The target is a 2Fe-2S ferredoxin-type domain-containing protein from Paenibacillaceae.

Target sequence: MTIELKGRRVTKEVEPETGMTILELALKHDVDWGFSCSRGTCARCRCLVEEGAEFLSEPNDREWDRLDEEELEEGFRLGCQTAVIGMGPVKVRNKPYF

Starting antibody Fv, numbered sequentially along its heavy (H:) and light (L:) chains: VH: EVQLVQSGAEVKKPGESLKISCKGSGYTFTEFDIGWVRQMPGKGLEWMGDIEPQNSLTYYSEKFKVQVTISADKSISTAYLQWSSLKASDTAMYYCARLGDEGGEAYGYWGQGTLVTVSS VL: DIVMTQTPLSLSVTPGQPASISCRSSQSLVRKKGYLMLHWYLQKPGQSPQLLIYEGTNRYEGVPDRFSGSGSGTDFTLKISRVEAEDVGVYYCMQTYQLPFTFGQGTKVEIK

This is the structural model for those sequences.
Amino acid sequence: MTIELKGRRVTKEVEPETGMTILELALKHDVDWGFSCSRGTCARCRCLVEEGAEFLSEPNDREWDRLDEEELEEGFRLGCQTAVIGMGPVKVRNKPYF
Amino acid sequence: EVQLVQSGAEVKKPGESLKISCKGSGYTFTEFDIGWVRQMPGKGLEWMGDIEPQNSLTYYSEKFKVQVTISADKSISTAYLQWSSLKASDTAMYYCARLGDEGGEAYGYWGQGTLVTVSS
Amino acid sequence: DIVMTQTPLSLSVTPGQPASISCRSSQSLVRKKGYLMLHWYLQKPGQSPQLLIYEGTNRYEGVPDRFSGSGSGTDFTLKISRVEAEDVGVYYCMQTYQLPFTFGQGTKVEIK
């Protein structure tokens, strides 16, 4: 059971760590995940959950403030706000607006 | 308190190299981008590019992409702007800036500026 | 690149009177959920720029309430309800909707 983190040029498979955000996990493992801040107000940490959303936290208020309903339904999240809550396979890729 | 302190003014000749610095303090350096903004004498502001210090991802305005190198050394909380060969047209004030705590990509904190003068 | 056009380029204002600065973008700066990726800065004489308004309408911390921002789509306005001597300087709009980020040409505000 691994989390696949797809950054801009680097992809790594890492062990899940409950309580860590996707951004924190990417930074810990030197994945080139874009971000301008960690406060959920910029878009560089935006990511697409391709697999394993059930092992990740529910969208929080900051995510609802910045992502529309259609984006959230498609599986877009803010990597700085999305925490690992379960041990299971996840695939997520950084997908900033720019 | 968040501070960005830039290296001092420089007087150079065309063809010389130069590396100016921007040291961040009062926050976790790797949590925020540092941008570079040029202001030519008597002119407006121009965005040159920015860097994400944790992973060294850099974004350049096309105008500056081959003119300068943006880098950072996260172990000393410092960003850099560098020329390998200065031109007289590089004479300008150069600011570093960090994103504000709110406001997406808006620059909330600015360095004091580094004046670079390039003349024969 | 998104072109940002400010009008006027310079403005002389009697103290206590209102001032209005326009910024127009060559394309929409509206993100989903209605966020305006347009910001306003003031550069006072001899100083670094300072952030006044972020995301179109929000005053940055410590900015007096005589400053207000408005706009939609491609047309944005900064208003100063009562200009004071300390408001002298050059005002810039900046877009962060897409890379490269771009500034308007600046609007110089003076007291007459």

All structures here are computer models, and the effects on binding are predicted from them rather than measured.

How would you rate mutating H:asparagine 55 to serine together with H:glutamate 105 to arginine?

Harmful, the prediction says. In the starting design, which is the first baseline, H:Asn55 hydrogen-bonds to the backbone of target Trp33. H:Glu105 forms a salt bridge with target Arg44, hydrogen-bonds to target Ser36 and rests against target Phe98. The mutant cannot be placed reliably on the target. An arginine facing Arg44 would plausibly turn attraction into repulsion, though the shorter serine may share the blame.

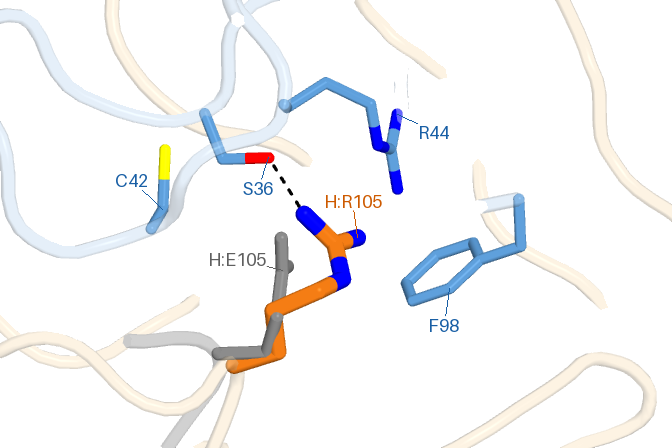
H:glutamate 105 to arginine, with the old side chain in gray, the new one in orange, and target Ser36, Cys42, Arg44 and Phe98 in blue. Each close-up shows one of several predicted models, with close polar atoms joined by dashes; some don't hold up in repeat predictions, and the text doesn't count them.

How is the bound state affected by H:glycine 104 to phenylalanine, L:arginine 31 to tryptophan and L:phenylalanine 101 to histidine?

It is predicted to be destabilised. In the baseline, H:Gly104 grazes target Thr41 and Cys42, L:Arg31 lies against target Tyr97, and L:Phe101 meets target Phe98. The mutant's arrangement is uncertain. Crowding by the larger side chains or poorer packing by the more polar histidine could be responsible, but the effects cannot be separated.

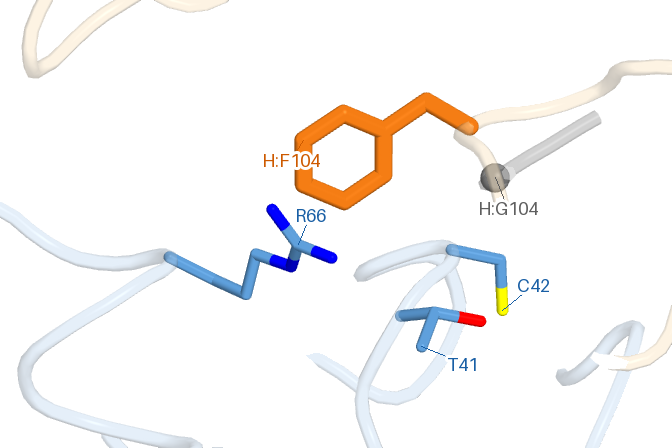
H:glycine 104 to phenylalanine, with target Thr41, Cys42 and Arg66.

Does H:phenylalanine 32 to asparagine leave binding intact?

No, it is expected to impair binding. H:Phe32, in CDR-H1, sets its ring against target Cys37. There is no dependable model of the mutant complex, but this lone mutation suggests that a small polar amide cannot replace the ring's broad packing surface.

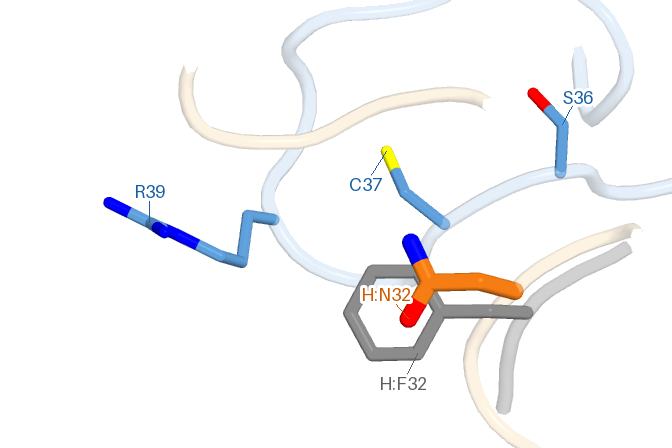
H:phenylalanine 32 to asparagine, with target Ser36, Cys37 and Arg39.

If L:lysine 32 were mutated to proline, would binding suffer?

No, predicted binding actually improves. The lysine, in CDR-L1, forms a salt bridge with target Asp68 and leans on target Glu71. Proline gives up the charge pairing but fits against both residues and target Tyr97 too. Elsewhere, H:Glu102 loses its salt bridge with target Arg62. A compact residue that contacts Tyr97 may be worth more here than a long, flexible, charged one. This mutant becomes the baseline.

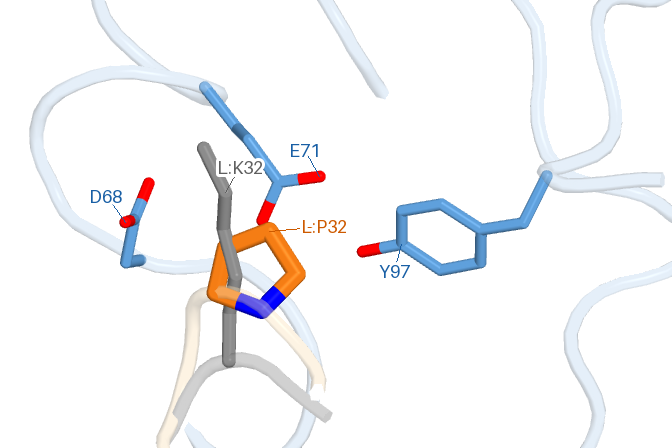
L:lysine 32 to proline, with target Asp68, Glu71 and Tyr97.

How would you rate H:leucine 99 to valine combined with L:arginine 31 to proline?

Very harmful, by prediction. H:Leu99 in CDR-H3 touches target Ser36, and L:Arg31 lies along target Tyr97. No trustworthy binding arrangement emerges for the mutant. Valine might fall short of Ser36, and proline might lose the Tyr97 contact or bend CDR-L1.

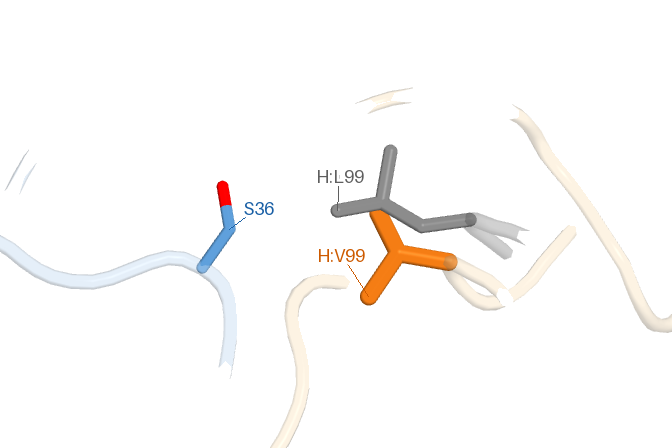
H:leucine 99 to valine, with target Ser36.

How would you characterise the impact on the bound state of H:phenylalanine 32 to tyrosine plus H:glutamine 54 to glutamate?

Its computed stability is essentially unaltered. In this baseline H:Phe32 contacts target Cys37 and Arg39. Tyrosine leaves Cys37 but stays against Arg39 and hydrogen-bonds to it. H:Glu54 covers target Leu27 and Phe35 just as the similarly shaped glutamine does. The exchanges appear to balance, and neither mutation is kept.

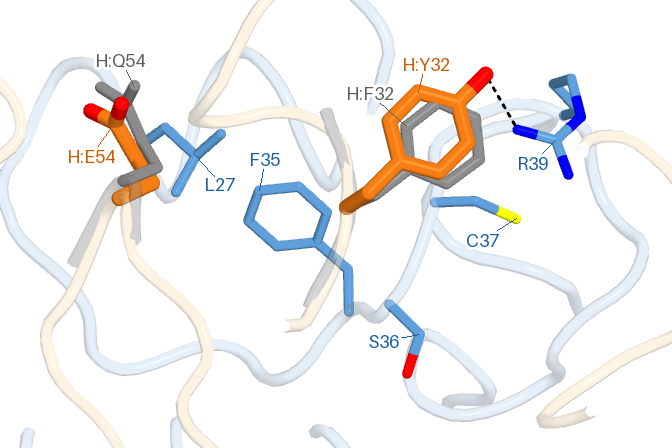
H:phenylalanine 32 to tyrosine and H:glutamine 54 to glutamate, with target Leu27, Phe35, Cys37 and Arg39.

Is binding left intact by H:phenylalanine 32 to serine, H:glycine 104 to histidine and L:glutamate 55 to aspartate?

No, predicted binding is severely impaired. The mutations remove the ring beside target Cys37 and Arg39, add bulk where glycine skims target Thr41, and shorten the acid that pairs with target Arg66. Each is a plausible cost, but the modelled complex is too uncertain to show which matters.

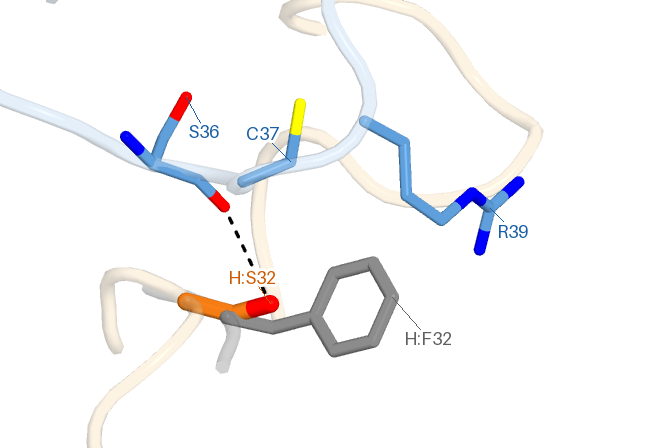
H:phenylalanine 32 to serine, with target Ser36, Cys37 and Arg39.

If H:leucine 57 were mutated to isoleucine and L:proline 32 back to lysine, would binding suffer?

Yes, it is expected to suffer. H:Ile57 keeps the leucine's contacts with target Arg8 and Asp32. L:Lys32 regains the salt bridge with target Asp68 but loses touch with target Tyr97. The earlier direct comparison of lysine and proline makes the reversion the likelier cause, although isoleucine is not tested alone.

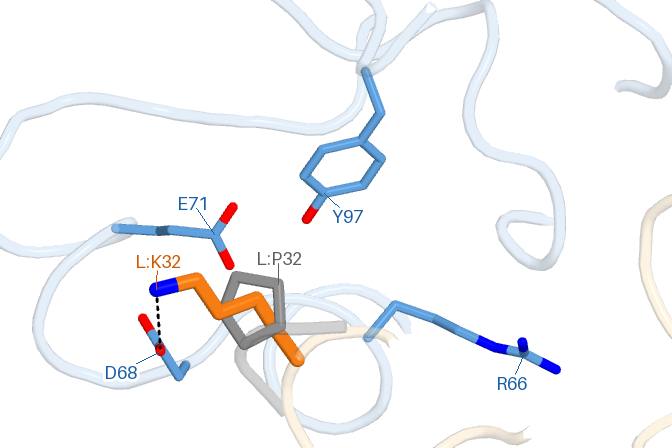
L:proline 32 to lysine, with target Asp68, Glu71 and Tyr97.

How would you rate H:leucine 57 to asparagine?

Most likely neutral, according to the prediction. This CDR-H2 leucine rests on target Arg8 and Asp32, whereas asparagine only brushes target Asp32 and Trp33. Hydrophobic packing at this position therefore seems to contribute little. The baseline keeps its leucine.

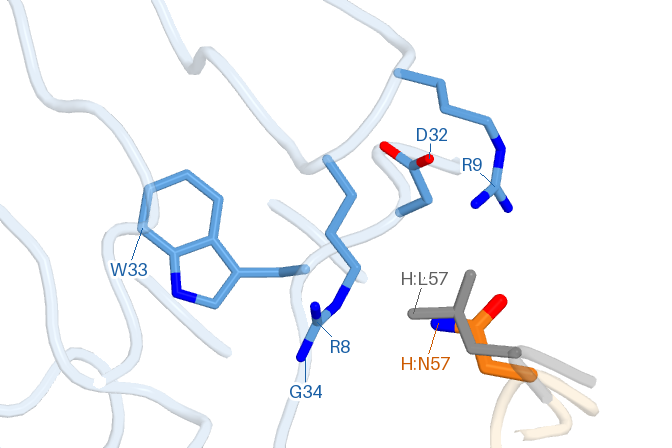
H:leucine 57 to asparagine, with target Arg8, Asp32 and Trp33.

What happens to the bound state with L:threonine 96 to isoleucine and L:phenylalanine 101 to isoleucine?

It is computed to be less stable. Both CDR-L3 residues face target Phe98, with L:Thr96 making glancing contact and L:Phe101 pressing against it. Where the isoleucines would sit is unresolved. Both mutants that replace L:Phe101 fare worse, hinting that Phe98 prefers an aromatic partner, but neither isolates that mutation.

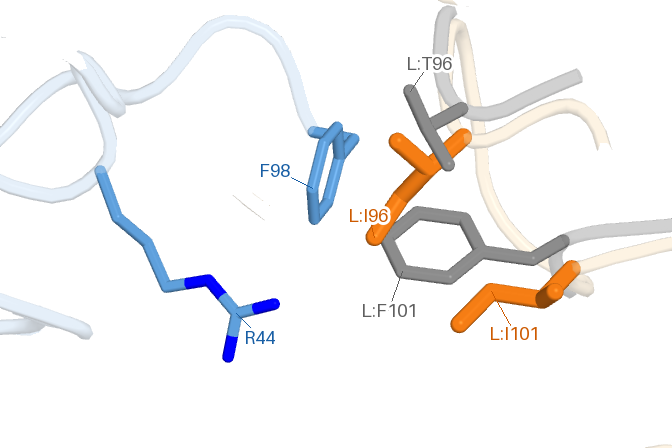
L:threonine 96 to isoleucine and L:phenylalanine 101 to isoleucine, with target Arg44 and Phe98.

Does L:arginine 31 to tyrosine leave binding intact?

No, it greatly weakens predicted binding. The arginine lies against target Tyr97, and with tyrosine the antibody finds no convincing position. A flexible, positively charged side chain may suit that aromatic neighbour better than a rigid ring does. This also fits the tryptophan and proline mutants, although they carry other mutations.

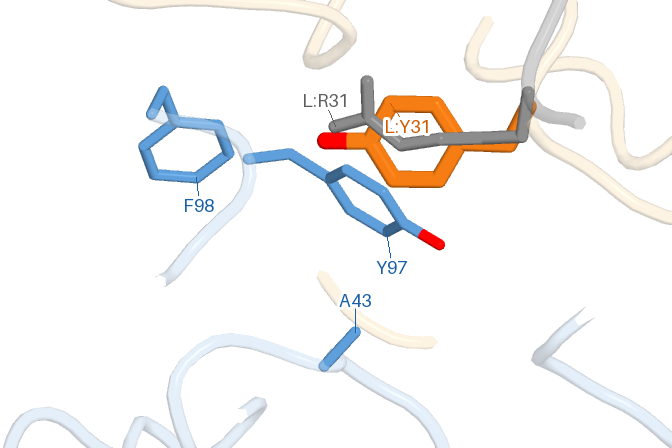
L:arginine 31 to tyrosine, with target Ala43, Tyr97 and Phe98.

Would binding suffer from H:glutamate 31 to aspartate together with L:proline 32 to threonine?

Yes, a large loss is predicted. H:Glu31 only lightly contacts target Phe35, Ser36 and Cys37, while L:Pro32 nestles against target Asp68, Glu71 and Tyr97. Threonine's branched side chain may fit that spot poorly, but without a reliable mutant structure the contacts do not explain so large a drop.

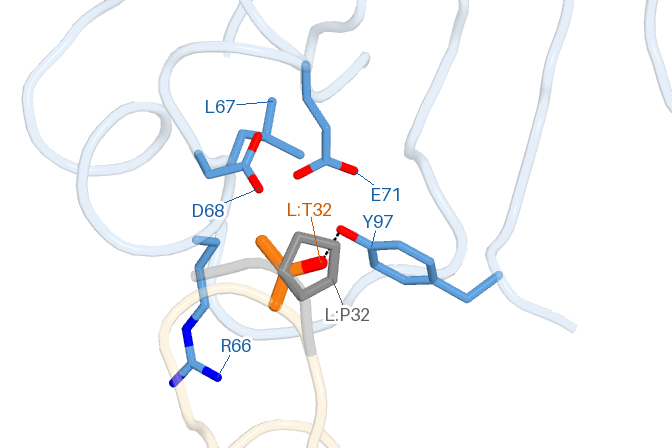
L:proline 32 to threonine, with target Leu67, Asp68, Glu71 and Tyr97.

How would you rate H:glutamate 105 to aspartate?

Neutral, as far as the prediction can tell. The shorter CDR-H3 acid keeps the salt bridge with target Arg44 but loses the hydrogen bond to target Ser36 and the contact with target Phe98. H:Asp33 also loses its hydrogen bond to Ser36. Those contacts seem dispensable in this setting, and the baseline is unchanged.

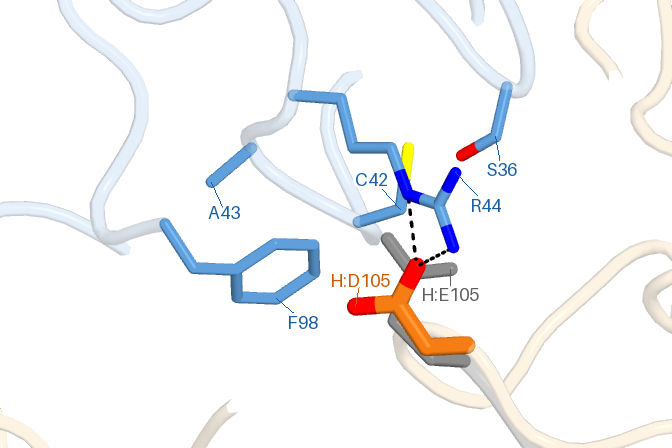
H:glutamate 105 to aspartate, with target Ser36, Arg44 and Phe98.

How would you characterise the impact on the bound state of H:aspartate 33 to alanine plus H:glutamate 105 to leucine?

The bound state is predicted to be stabilised. Both positions give up salt bridges with target Arg44. H:Ala33 stays against target Ser36 and makes a backbone-to-backbone hydrogen bond with it, which needs no polar side chain. H:Leu105 loses the glutamate's bond to Ser36 and fits against target Cys42 and Phe98.

Nearby, H:Glu31 and H:Glu52 gain hydrogen bonds to target Ser38 and Ser36, respectively. L:Pro32 shifts from target Glu71 to Leu67, L:Lys33 leaves target Arg66, and L:Tyr35 loses its bond to the backbone of target Asp65. With H:Asp50 and H:Glu52 also beside Arg44, thinning a crowded cluster of acids may reduce repulsion and the cost of burying charge. Neither mutation can be credited alone, and both enter the baseline.

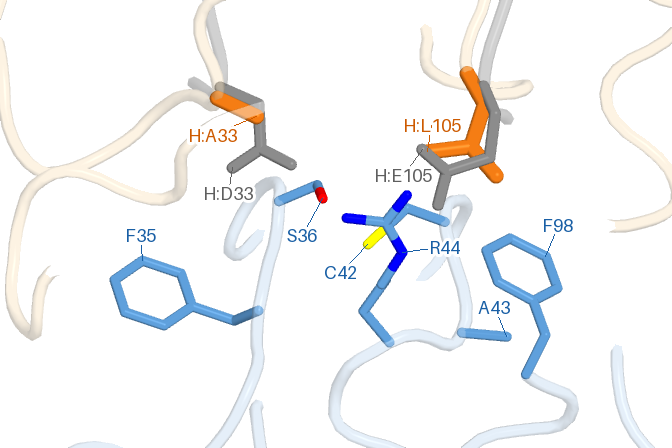
H:glutamate 105 to leucine and H:aspartate 33 to alanine, with target Ser36, Cys42, Arg44 and Phe98.

Do H:leucine 105 back to glutamate, L:proline 32 to serine and L:tyrosine 35 to arginine leave binding intact?

Yes, and they are predicted to improve it. H:Glu105 recovers its bonds to target Ser36 and Arg44 while keeping the leucine's contacts with target Cys42 and Phe98. L:Ser32 sits against target Leu67 and Asp68 as proline does, and adds hydrogen bonds to target Glu71 and Tyr97. L:Tyr35 rests on target Asp65 and Arg66; its replacement hydrogen-bonds to the Asp65 backbone and stays against Arg66, although this brings like charges together.

Elsewhere, H:Asp101 gains a salt bridge with target Arg39, and L:Lys33 trades contact with target Asp65 for a backbone hydrogen bond to target Asp68. H:Glu52 loses its bond to target Ser36, and H:Tyr59 its contact with target Arg44. The added polar bonds plausibly outweigh these costs, though the credit cannot be divided. All three mutations pass into the baseline.

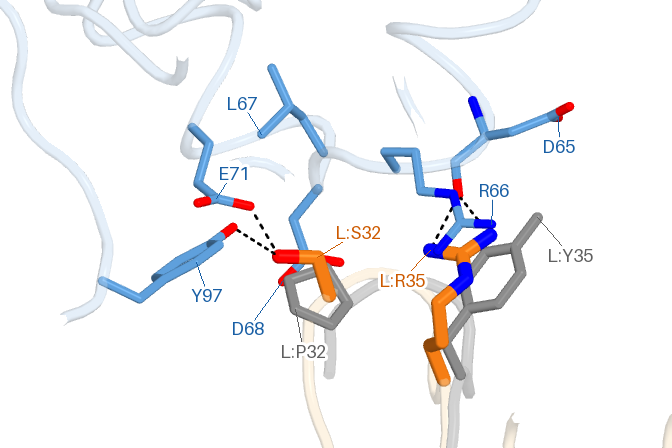
L:proline 32 to serine and L:tyrosine 35 to arginine, with target Asp65, Arg66, Asp68, Glu71 and Tyr97.

Would binding suffer from H:glutamate 52 to aspartate, L:threonine 96 to asparagine and L:leucine 99 to lysine?

Yes, computed binding suffers badly. H:Glu52 reaches both the backbone of target Phe35 and the charge of target Arg44. L:Leu99 lies against target Phe98, which L:Thr96 just reaches. The mutant's contacts cannot be established. A shorter acid might fail to span both partners, and lysine would put a charge beside a hydrophobic patch.

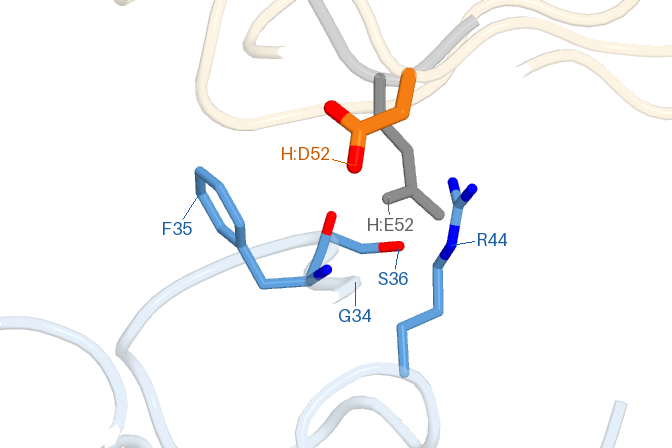
H:glutamate 52 to aspartate, with target Gly34, Phe35, Ser36 and Arg44.

How would you rate H:phenylalanine 32 to tyrosine on its own?

It is expected to be neutral. Either ring rests against target Cys37, and the hydroxyl adds no bond here. Set beside the asparagine and serine mutants, this suggests that the aromatic ring is what counts. The baseline retains phenylalanine.

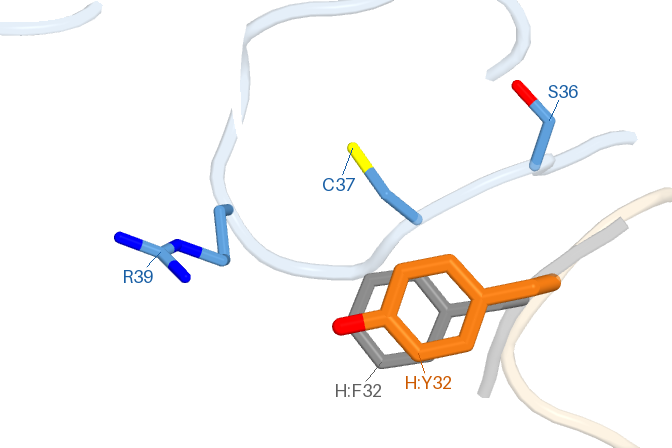
H:phenylalanine 32 to tyrosine, with target Ser36, Cys37 and Arg39.

The best design overall differs from the start by H:aspartate 33 to alanine, L:lysine 32 to serine and L:tyrosine 35 to arginine. Its predicted binding is far better than the start's, and its interface is modelled with moderate confidence.

Its sequence is: VH: EVQLVQSGAEVKKPGESLKISCKGSGYTFTEFAIGWVRQMPGKGLEWMGDIEPQNSLTYYSEKFKVQVTISADKSISTAYLQWSSLKASDTAMYYCARLGDEGGEAYGYWGQGTLVTVSS VL: DIVMTQTPLSLSVTPGQPASISCRSSQSLVRSKGRLMLHWYLQKPGQSPQLLIYEGTNRYEGVPDRFSGSGSGTDFTLKISRVEAEDVGVYYCMQTYQLPFTFGQGTKVEIK

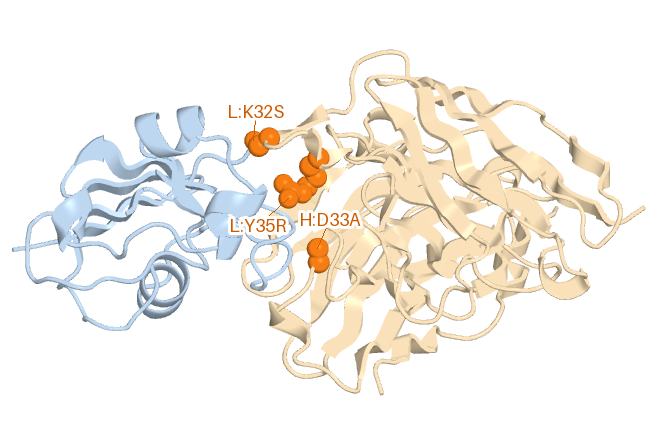
The whole final complex, with the target in pale blue, the antibody in pale orange and the side chains that differ from the start as orange spheres.

On the heavy chain, the predictions favour acids around target Arg44, supplied by H:Asp50, H:Glu52 and H:Glu105, alongside a small, neutral H:Ala33 against target Ser36. H:105 allows some variation, since aspartate is tolerated and leucine appears in an improved mutant. An aromatic residue is preferred at H:32, beside target Cys37, while H:57 accepts either leucine or asparagine.

On the light chain, they favour L:Arg31 against target Tyr97 and a compact proline or serine at L:32, near target Asp68 and Glu71. The best design also bonds L:Arg35 to the backbone of target Asp65, pairs L:Glu55 with target Arg66, and meets target Phe98 with the hydrophobic L:Leu99 and L:Phe101.

The predictions argue most directly against asparagine at H:32, tyrosine at L:31 and lysine at L:32. Combined mutants add less certain warnings against a positive charge at H:105, bulk at H:104, threonine at L:32, shorter acids at H:52 or L:55, and replacing the hydrophobic partners of target Phe98. Because some improved mutants give up salt bridges, a charge pair seems worth keeping only where the side chain also suits its surroundings.